The target is an RNA-binding protein from Bacillota.

Target sequence: MRLVLIGQKRATASSLLRYEIEGERIPQVGDLSIVTDWEGVPRCVIETTEITIIPFSDITYDICKREGEDDTLESWVEGHAHFFKEDGKQLGYEFSDDMLVVFEDFEVVYQV

Starting nanobody, numbered sequentially along the chain: EVQLVESGGGLVQAGGSLRLSCVASGITISNDVMAWYRQPPGNERDWVATITDTDPYYADSVKGRFTVSRDNAKNTLYLQMNSLEPEDTATYYCWDANNPIWGQGTLVTVSS

Here is the predicted structure of the unmutated complex.
Amino acid sequence: MRLVLIGQKRATASSLLRYEIEGERIPQVGDLSIVTDWEGVPRCVIETTEITIIPFSDITYDICKREGEDDTLESWVEGHAHFFKEDGKQLGYEFSDDMLVVFEDFEVVYQV
Amino acid sequence: EVQLVESGGGLVQAGGSLRLSCVASGITISNDVMAWYRQPPGNERDWVATITDTDPYYADSVKGRFTVSRDNAKNTLYLQMNSLEPEDTATYYCWDANNPIWGQGTLVTVSS
Repeated sequence: MRLVLIGQKRATASSLLRYEIEGERIPQVGDLSIVTDWEGVPRCVIETTEITIIPFSDITYDICKREGEDDTLESWVEGHAHFFKEDGKQLGYEFSDDMLVVFEDFEVVYQV
Repeated sequence: EVQLVESGGGLVQAGGSLRLSCVASGITISNDVMAWYRQPPGNERDWVATITDTDPYYADSVKGRFTVSRDNAKNTLYLQMNSLEPEDTATYYCWDANNPIWGQGTLVTVSS
């Protein structure tokens, strides 16, 4: 959340399988989302600017650097492979290098 | 009413081919992220293929044998299935990730 407010985090990644499992639509360009802090207090509104569906194995540093959480592709891959393995255990999917990632770019359009 | 309706399933011998159709009504699918899933008898639903704008992606088990495509003029998603194996026996479902909505499924049985 803090990285979003300073403009460093400008994207996020999720599995396409989670949308299928949870019965939710994928994000679309123009969607507005409220970002809250840990206590659930609204801090900003983001607007989705681009959606990229890409296999985990095809993600490049040019793509993942926009998430703003990792300095290298290797760091991003290690962290997200771990995250998706744990997410898959909870939701009932298996992590695979070929699984599709929903990569969402966004901009802060309003700050409380 | 919004619907996805699959057709083209049936009984086929191993090594054979089938083409599945998924006709959409009440929505236009031309820009949607669309997918095929399958559920083998007694098993969980498995991802088969996804088409984004024009880029297809496949599960490893079907790469080189299956082709997903879309005909925007007919508002229809296709799955061409070649070199069918008994392990391909399943009910096949069409999914539109942008709404989201599922079809009712079409049964494919591959005999040895």

All structures here are computer models, and every effect on binding is predicted from them rather than measured.

The first round puts arginine in place of Ala97, in the binder's CDR3. Relative to the starting design, this is predicted to strongly disfavor complex formation. Ala97 lies against the target's Ile26, and their backbones share a hydrogen bond. The arginine variant has no reliable placement on the target, perhaps because a long, charged side chain cannot fit where the chains come so close. Alanine stays.

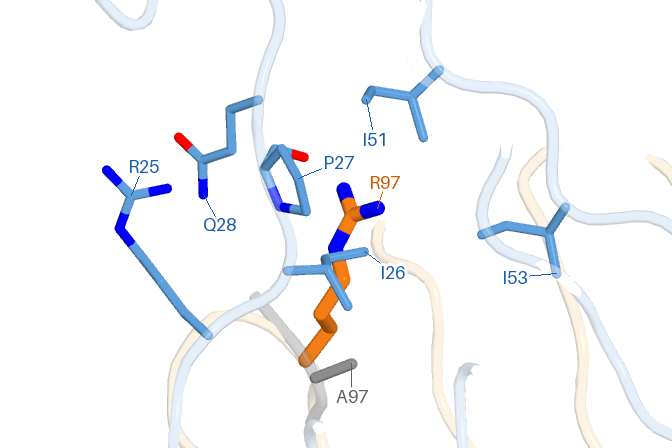
Arginine in place of Ala97, overlaid on the earlier pose near the target's Arg25, Ile26 and Gln28, with the old side chain gray, the new one orange and target residues blue. Here and below, any dashes link polar atoms that lie close in one sampled model; a bond that most other predictions lack is treated as absent in the text.

Introducing glutamate in place of Tyr57, in CDR2, sharply decreases predicted affinity. The tyrosine rests on the target's Pro55 and Leu100, whereas the variant cannot be positioned with any certainty. Covering these nonpolar residues with a carboxylate probably costs the charge its water and offers little in return. The substitution is dropped.

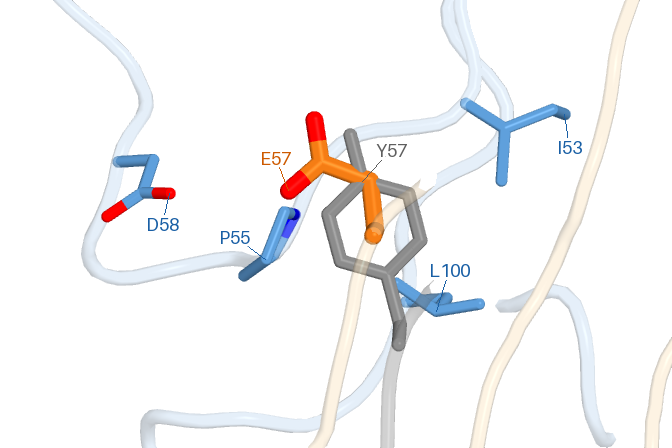
Glutamate in place of Tyr57, with the target's Ile53, Pro55, Asp58 and Leu100.

Asparagine in place of Asp55 in CDR2, together with alanine in place of Pro100 in CDR3, is likely beneficial for binding in the model. Binder position 55 has no lasting contact before or after, and Ala100 meets the target's Glu24 and Arg25 just as proline does. The contacts therefore leave the gain unexplained, though shedding a negative charge might help against an acidic target. Both substitutions enter the running best.

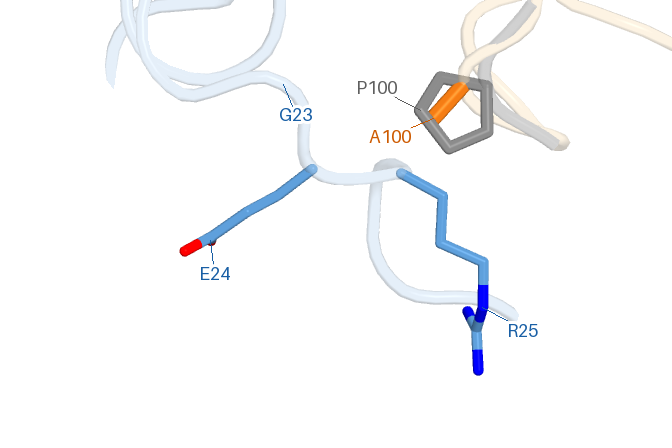
Alanine in place of Pro100, beside the target's Gly23, Glu24 and Arg25.

Histidine in place of Trp95 and leucine in place of Asn98, both in CDR3, yield a much looser predicted binder. Trp95 spreads across Leu16, Tyr19 and Glu20 on a target helix, while Asn98 touches the target's Ile26 and hydrogen-bonds through its backbone to Gln28. The variant finds no dependable binding mode. A smaller, more polar ring may cover the helix poorly, but either substitution could be responsible, and neither is kept.

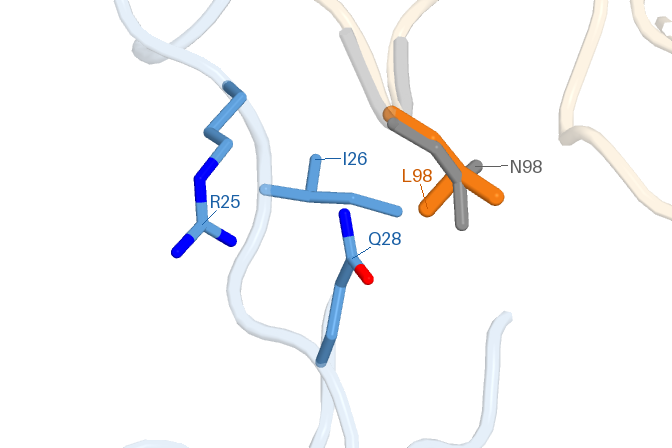
Leucine in place of Asn98, near the target's Arg25, Ile26 and Gln28.

Relative to the running best, arginine in place of Tyr57 with proline in place of Ala100 seems, by prediction, to strongly disfavor the complex. The model no longer settles on an arrangement, so nothing clearly replaces the binder's contacts with the target's Pro55, Leu100, Glu24 and Arg25. Since the starting design tolerates Pro100, arginine is the likelier cause, which suggests that position 57 suits neither sign of charge. The pair is discarded.

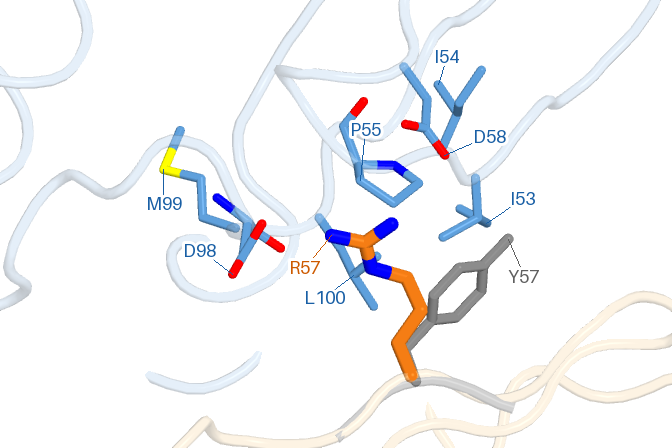
Arginine in place of Tyr57, superimposed on the earlier pose near the target's Pro55, Asp58, Asp98 and Leu100.

Introducing valine in place of Thr50, in CDR2, increases predicted affinity. Threonine touches the target's Leu100, and valine keeps that contact while also reaching Leu16. The two side chains have nearly the same shape, but valine carries a methyl group where threonine has a hydroxyl, plausibly a better match for a site between leucines. Val50 is carried forward.

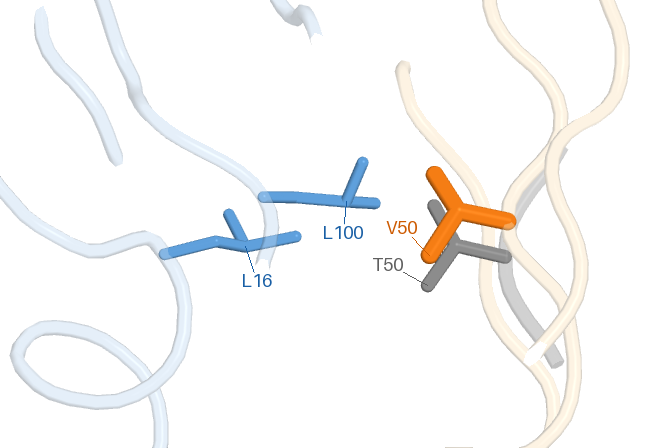
Valine in place of Thr50, with the target's Leu16 and Leu100.

Tyrosine in place of Thr52 in CDR2, combined with glycine in place of Ala97, is predicted to benefit binding. Tyr52 extends threonine's contact with the target's Ile53 to Ile51 on the same strand. Gly97 gives up alanine's packing against the target's Ile26 but retains the backbone hydrogen bond.

The neighbors adjust too. The binder's Asp32 gains a hydrogen bond to the target's Gln28, Tyr57 reaches Ile53, and Trp95 reaches Ile26. The binder's Asn98 loses its Ile26 packing and its backbone bond to Gln28, and Ala100 leaves the target's Glu24. Broader hydrophobic coverage may explain the gain, although this round cannot divide the credit. Both substitutions are kept.

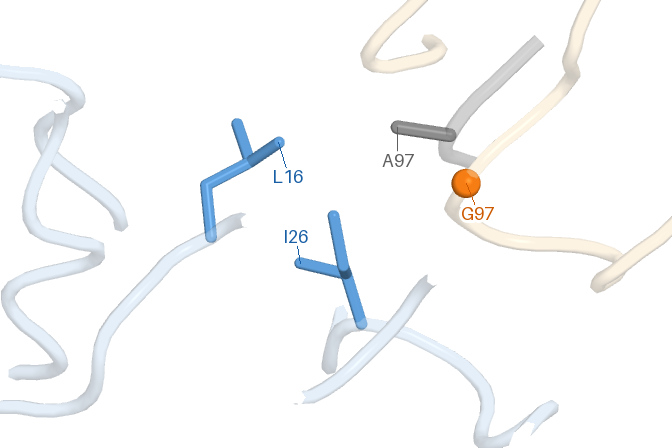
Glycine in place of Ala97, near the target's Leu16 and Ile26.

Serine in place of Asn31 in CDR1, along with tyrosine in place of Asn98, yields a far looser binder in the prediction. Asn31 only grazes the target's Gln28, and serine has no persistent partner. Asn98 by now hydrogen-bonds to the backbone of the target's Ile26 and leans on Gln28. Tyrosine touches both and bonds through its own backbone to Arg25, but the Ile26 bond disappears, as does that between the binder's Asp32 and Gln28. The added packing may not repay these polar losses. Both asparagines stay.

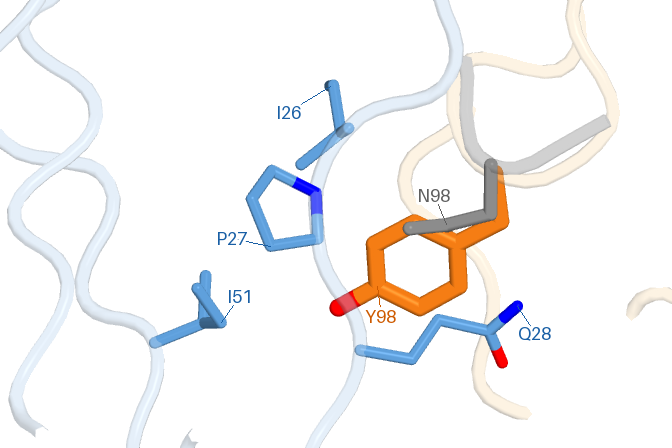
Tyrosine in place of Asn98, with the target's Ile26, Pro27 and Gln28.

Threonine in place of Asn99, in CDR3, appears to disfavor the modelled complex relative to the running best. Either residue merely brushes the target's Arg25, so the local contacts explain little. The binder's Asp32 again loses its hydrogen bond to the target's Gln28, which hints at an indirect effect. Asn99 is retained.

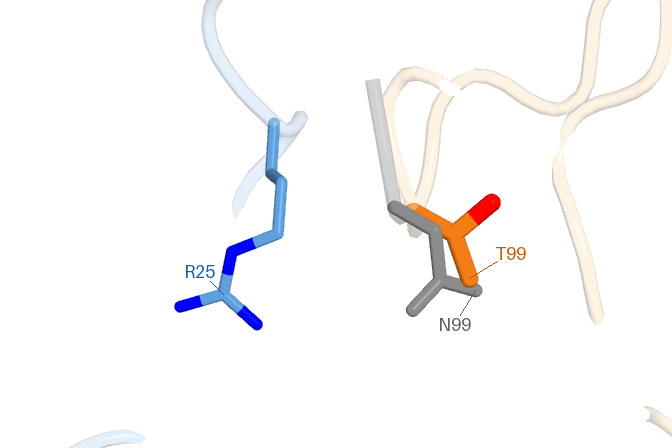
Threonine in place of Asn99, beside the target's Arg25.

Introducing proline in place of Gly97 and aspartate in place of Asn98 greatly decreases computed affinity. Both original residues hydrogen-bond to the backbone of the target's Ile26, and the variant has no trustworthy docked position. Proline lacks a backbone NH and restricts the loop's shape, while aspartate lacks asparagine's side-chain hydrogen-bond donor, so either could disrupt this pairing. Neither is adopted.

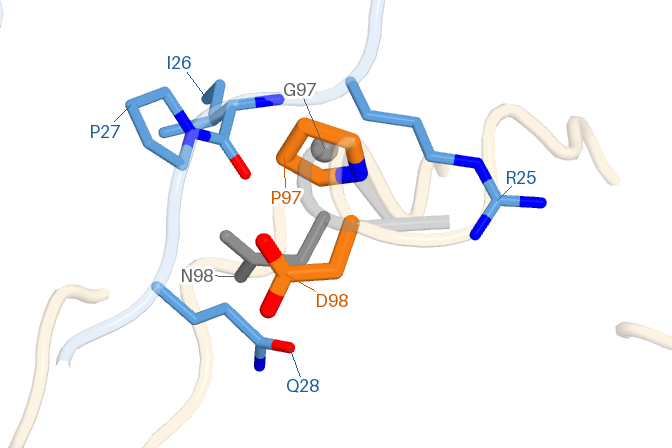
Proline in place of Gly97 and aspartate in place of Asn98, laid over the earlier pose along the target's Arg25 to Gln28.

Asparagine in place of Tyr57 is expected to benefit binding relative to the running best. Like tyrosine at this stage, it hydrogen-bonds to the backbone of the target's Ile53 and touches Pro55 and Leu100. Packing against Ile53 is lost, as is the contact between the binder's Ala100 and the target's Arg25, so the contacts do not account for the gain. Alongside the glutamate and arginine results, this suggests that the site needs a neutral hydrogen-bonding group more than a ring. Asn57 joins the running best.

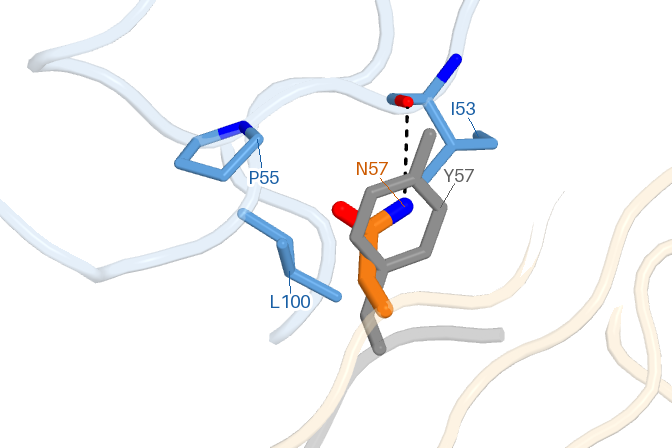
Asparagine in place of Tyr57, with the target's Ile53, Pro55 and Leu100.

Glutamine in place of Val33, in CDR1, yields a much weaker predicted binder. Valine nestles against the target's Ile26 and Ile53, while the glutamine variant's position on the target is uncertain. A longer, polar side chain is probably hard to bury between isoleucines. Valine remains.

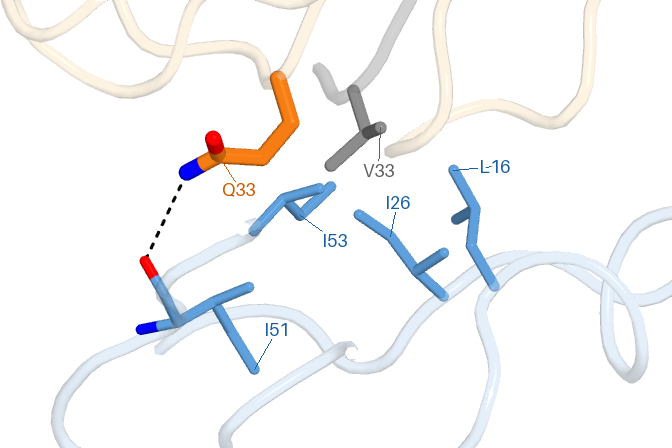
Glutamine in place of Val33, among the target's Leu16, Ile26, Ile51 and Ile53.

Relative to the running best, valine in place of Asn99 seems to leave predicted complex formation essentially unaffected. It skims the target's Arg25 as asparagine does, consistent with a position at the rim. Because valine is branched like threonine, branching alone is unlikely to explain threonine's earlier penalty. The running best is unchanged.

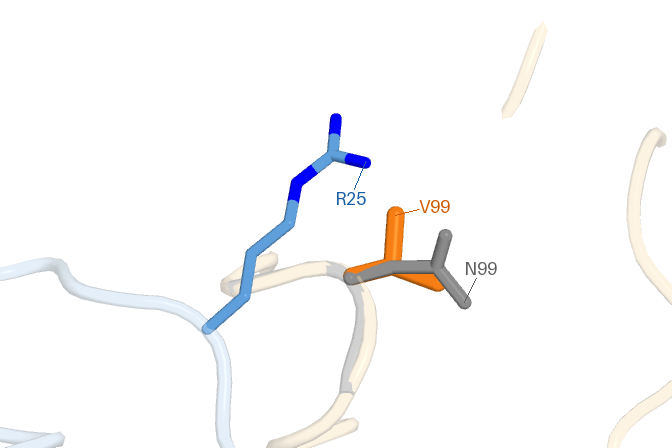
Valine in place of Asn99, next to the target's Arg25.

Introducing threonine in place of Tyr52, which restores the starting residue, decreases predicted affinity. Threonine still touches the target's Ile53 but falls short of Ile51. This round isolates one of the substitutions made earlier as a pair and indicates that tyrosine itself contributes, probably by covering more of the strand. Tyr52 stays.

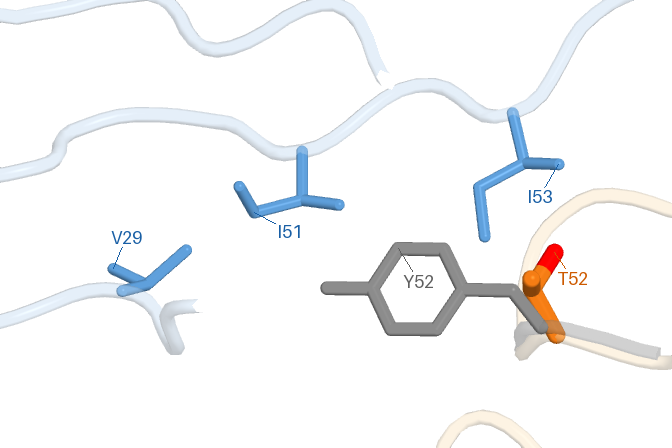
Threonine in place of Tyr52, with the target's Val29, Ile51 and Ile53.

Glutamate in place of Asp32, in CDR1, is likely neutral for binding in the model. Both carboxylates hydrogen-bond to the target's Gln28, so the site appears to accommodate the extra methylene without profiting from it. The running best keeps aspartate.

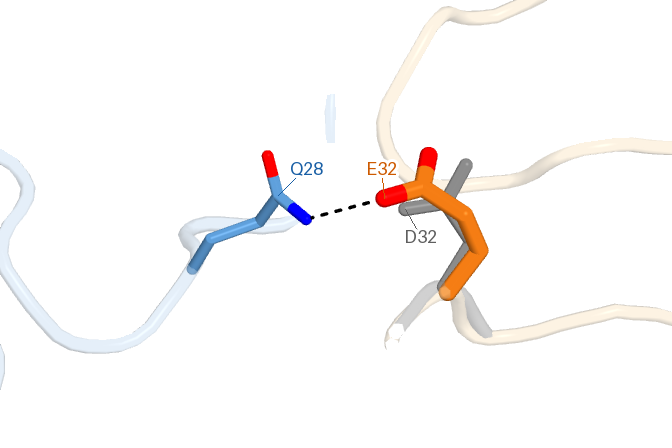
Glutamate in place of Asp32, with the target's Gln28.

Isoleucine in place of Val33, with leucine in place of Tyr52, yields a looser predicted binder. Position 33 still meets the target's Ile26 and Ile53, and position 52 still meets Ile51 and Ile53, so the contacts alone give no reason. Isoleucine may crowd its site, or leucine may cover the strand less well than a flat ring. The pair is set aside.

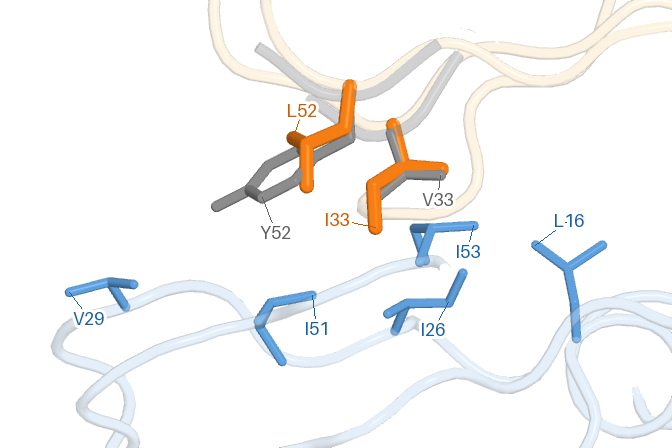
Isoleucine in place of Val33 and leucine in place of Tyr52, near the target's Ile26, Ile51 and Ile53.

Relative to the running best, tyrosine in place of Asn31 with leucine in place of Trp95 is predicted to strongly disfavor the complex. The binder adopts a different pose. Asn31's faint contact with the target's Gln28 is gone, and Tyr31 finds no regular partner. Where tryptophan spans the target's Leu16, Tyr19, Glu20 and Ile26, leucine only glances off Leu100. Losing the large ring is the more plausible cause, though it is not isolated here. Neither substitution is kept.

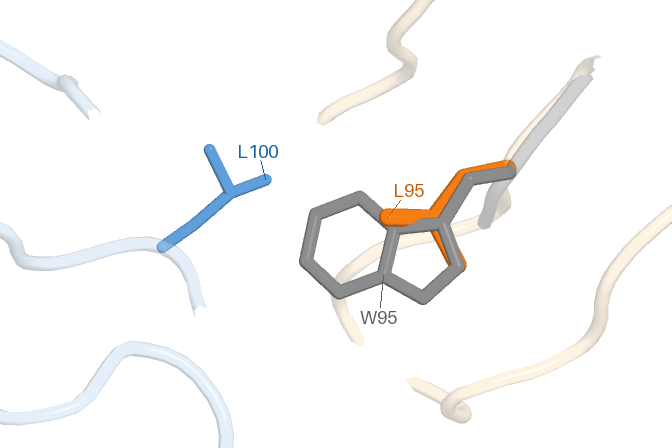
Leucine in place of Trp95, near the target's Leu100, with the old binder laid onto the new pose.

The best design overall carries Val50, Tyr52, Asn55, Asn57, Gly97 and Ala100, and it is predicted to bind far better than the starting nanobody.

Final sequence: EVQLVESGGGLVQAGGSLRLSCVASGITISNDVMAWYRQPPGNERDWVAVIYDTNPNYADSVKGRFTVSRDNAKNTLYLQMNSLEPEDTATYYCWDGNNAIWGQGTLVTVSS

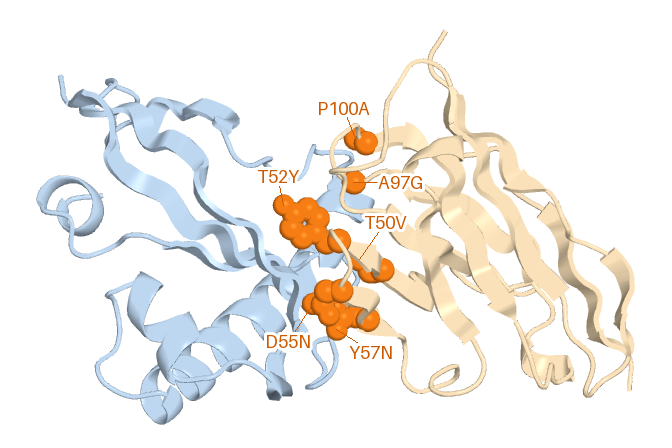
The whole final complex, with the target pale blue, the binder pale orange and side chains that differ from the start as orange spheres.

For this target, the predictions favor well-fitted nonpolar side chains over the surface formed by its Leu16, Ile26, Ile51, Ile53 and Leu100. On the binder, that means valines at 33 and 50, tyrosine at 52 and tryptophan at 95, though Trp95 is only ever replaced alongside another substitution.

Around this core, the models favor compact, neutral hydrogen-bonding residues: a small residue at binder position 97 and asparagine at 98 to pair with the backbone of the target's Ile26, and asparagine at 57 for the backbone of its Ile53. Either acidic residue at binder position 32 serves the target's Gln28. The framework adds contacts that no round tests, with the binder's Trp47 against the target's Leu100, and its Tyr37, Arg45 and Trp102 around the target's Glu20, where Arg45 forms a salt bridge. The binder's Asp60 remains close to the target's like-charged Asp98, an untested possible liability.

The predictions argue against charge at binder position 57, a long polar side chain at 33, a bulky residue at 97 and smaller residues at 52 or 95. They also discourage changes that disturb the hydrogen bonds to the target's Ile26 and Gln28, even from a rim position such as the binder's 99.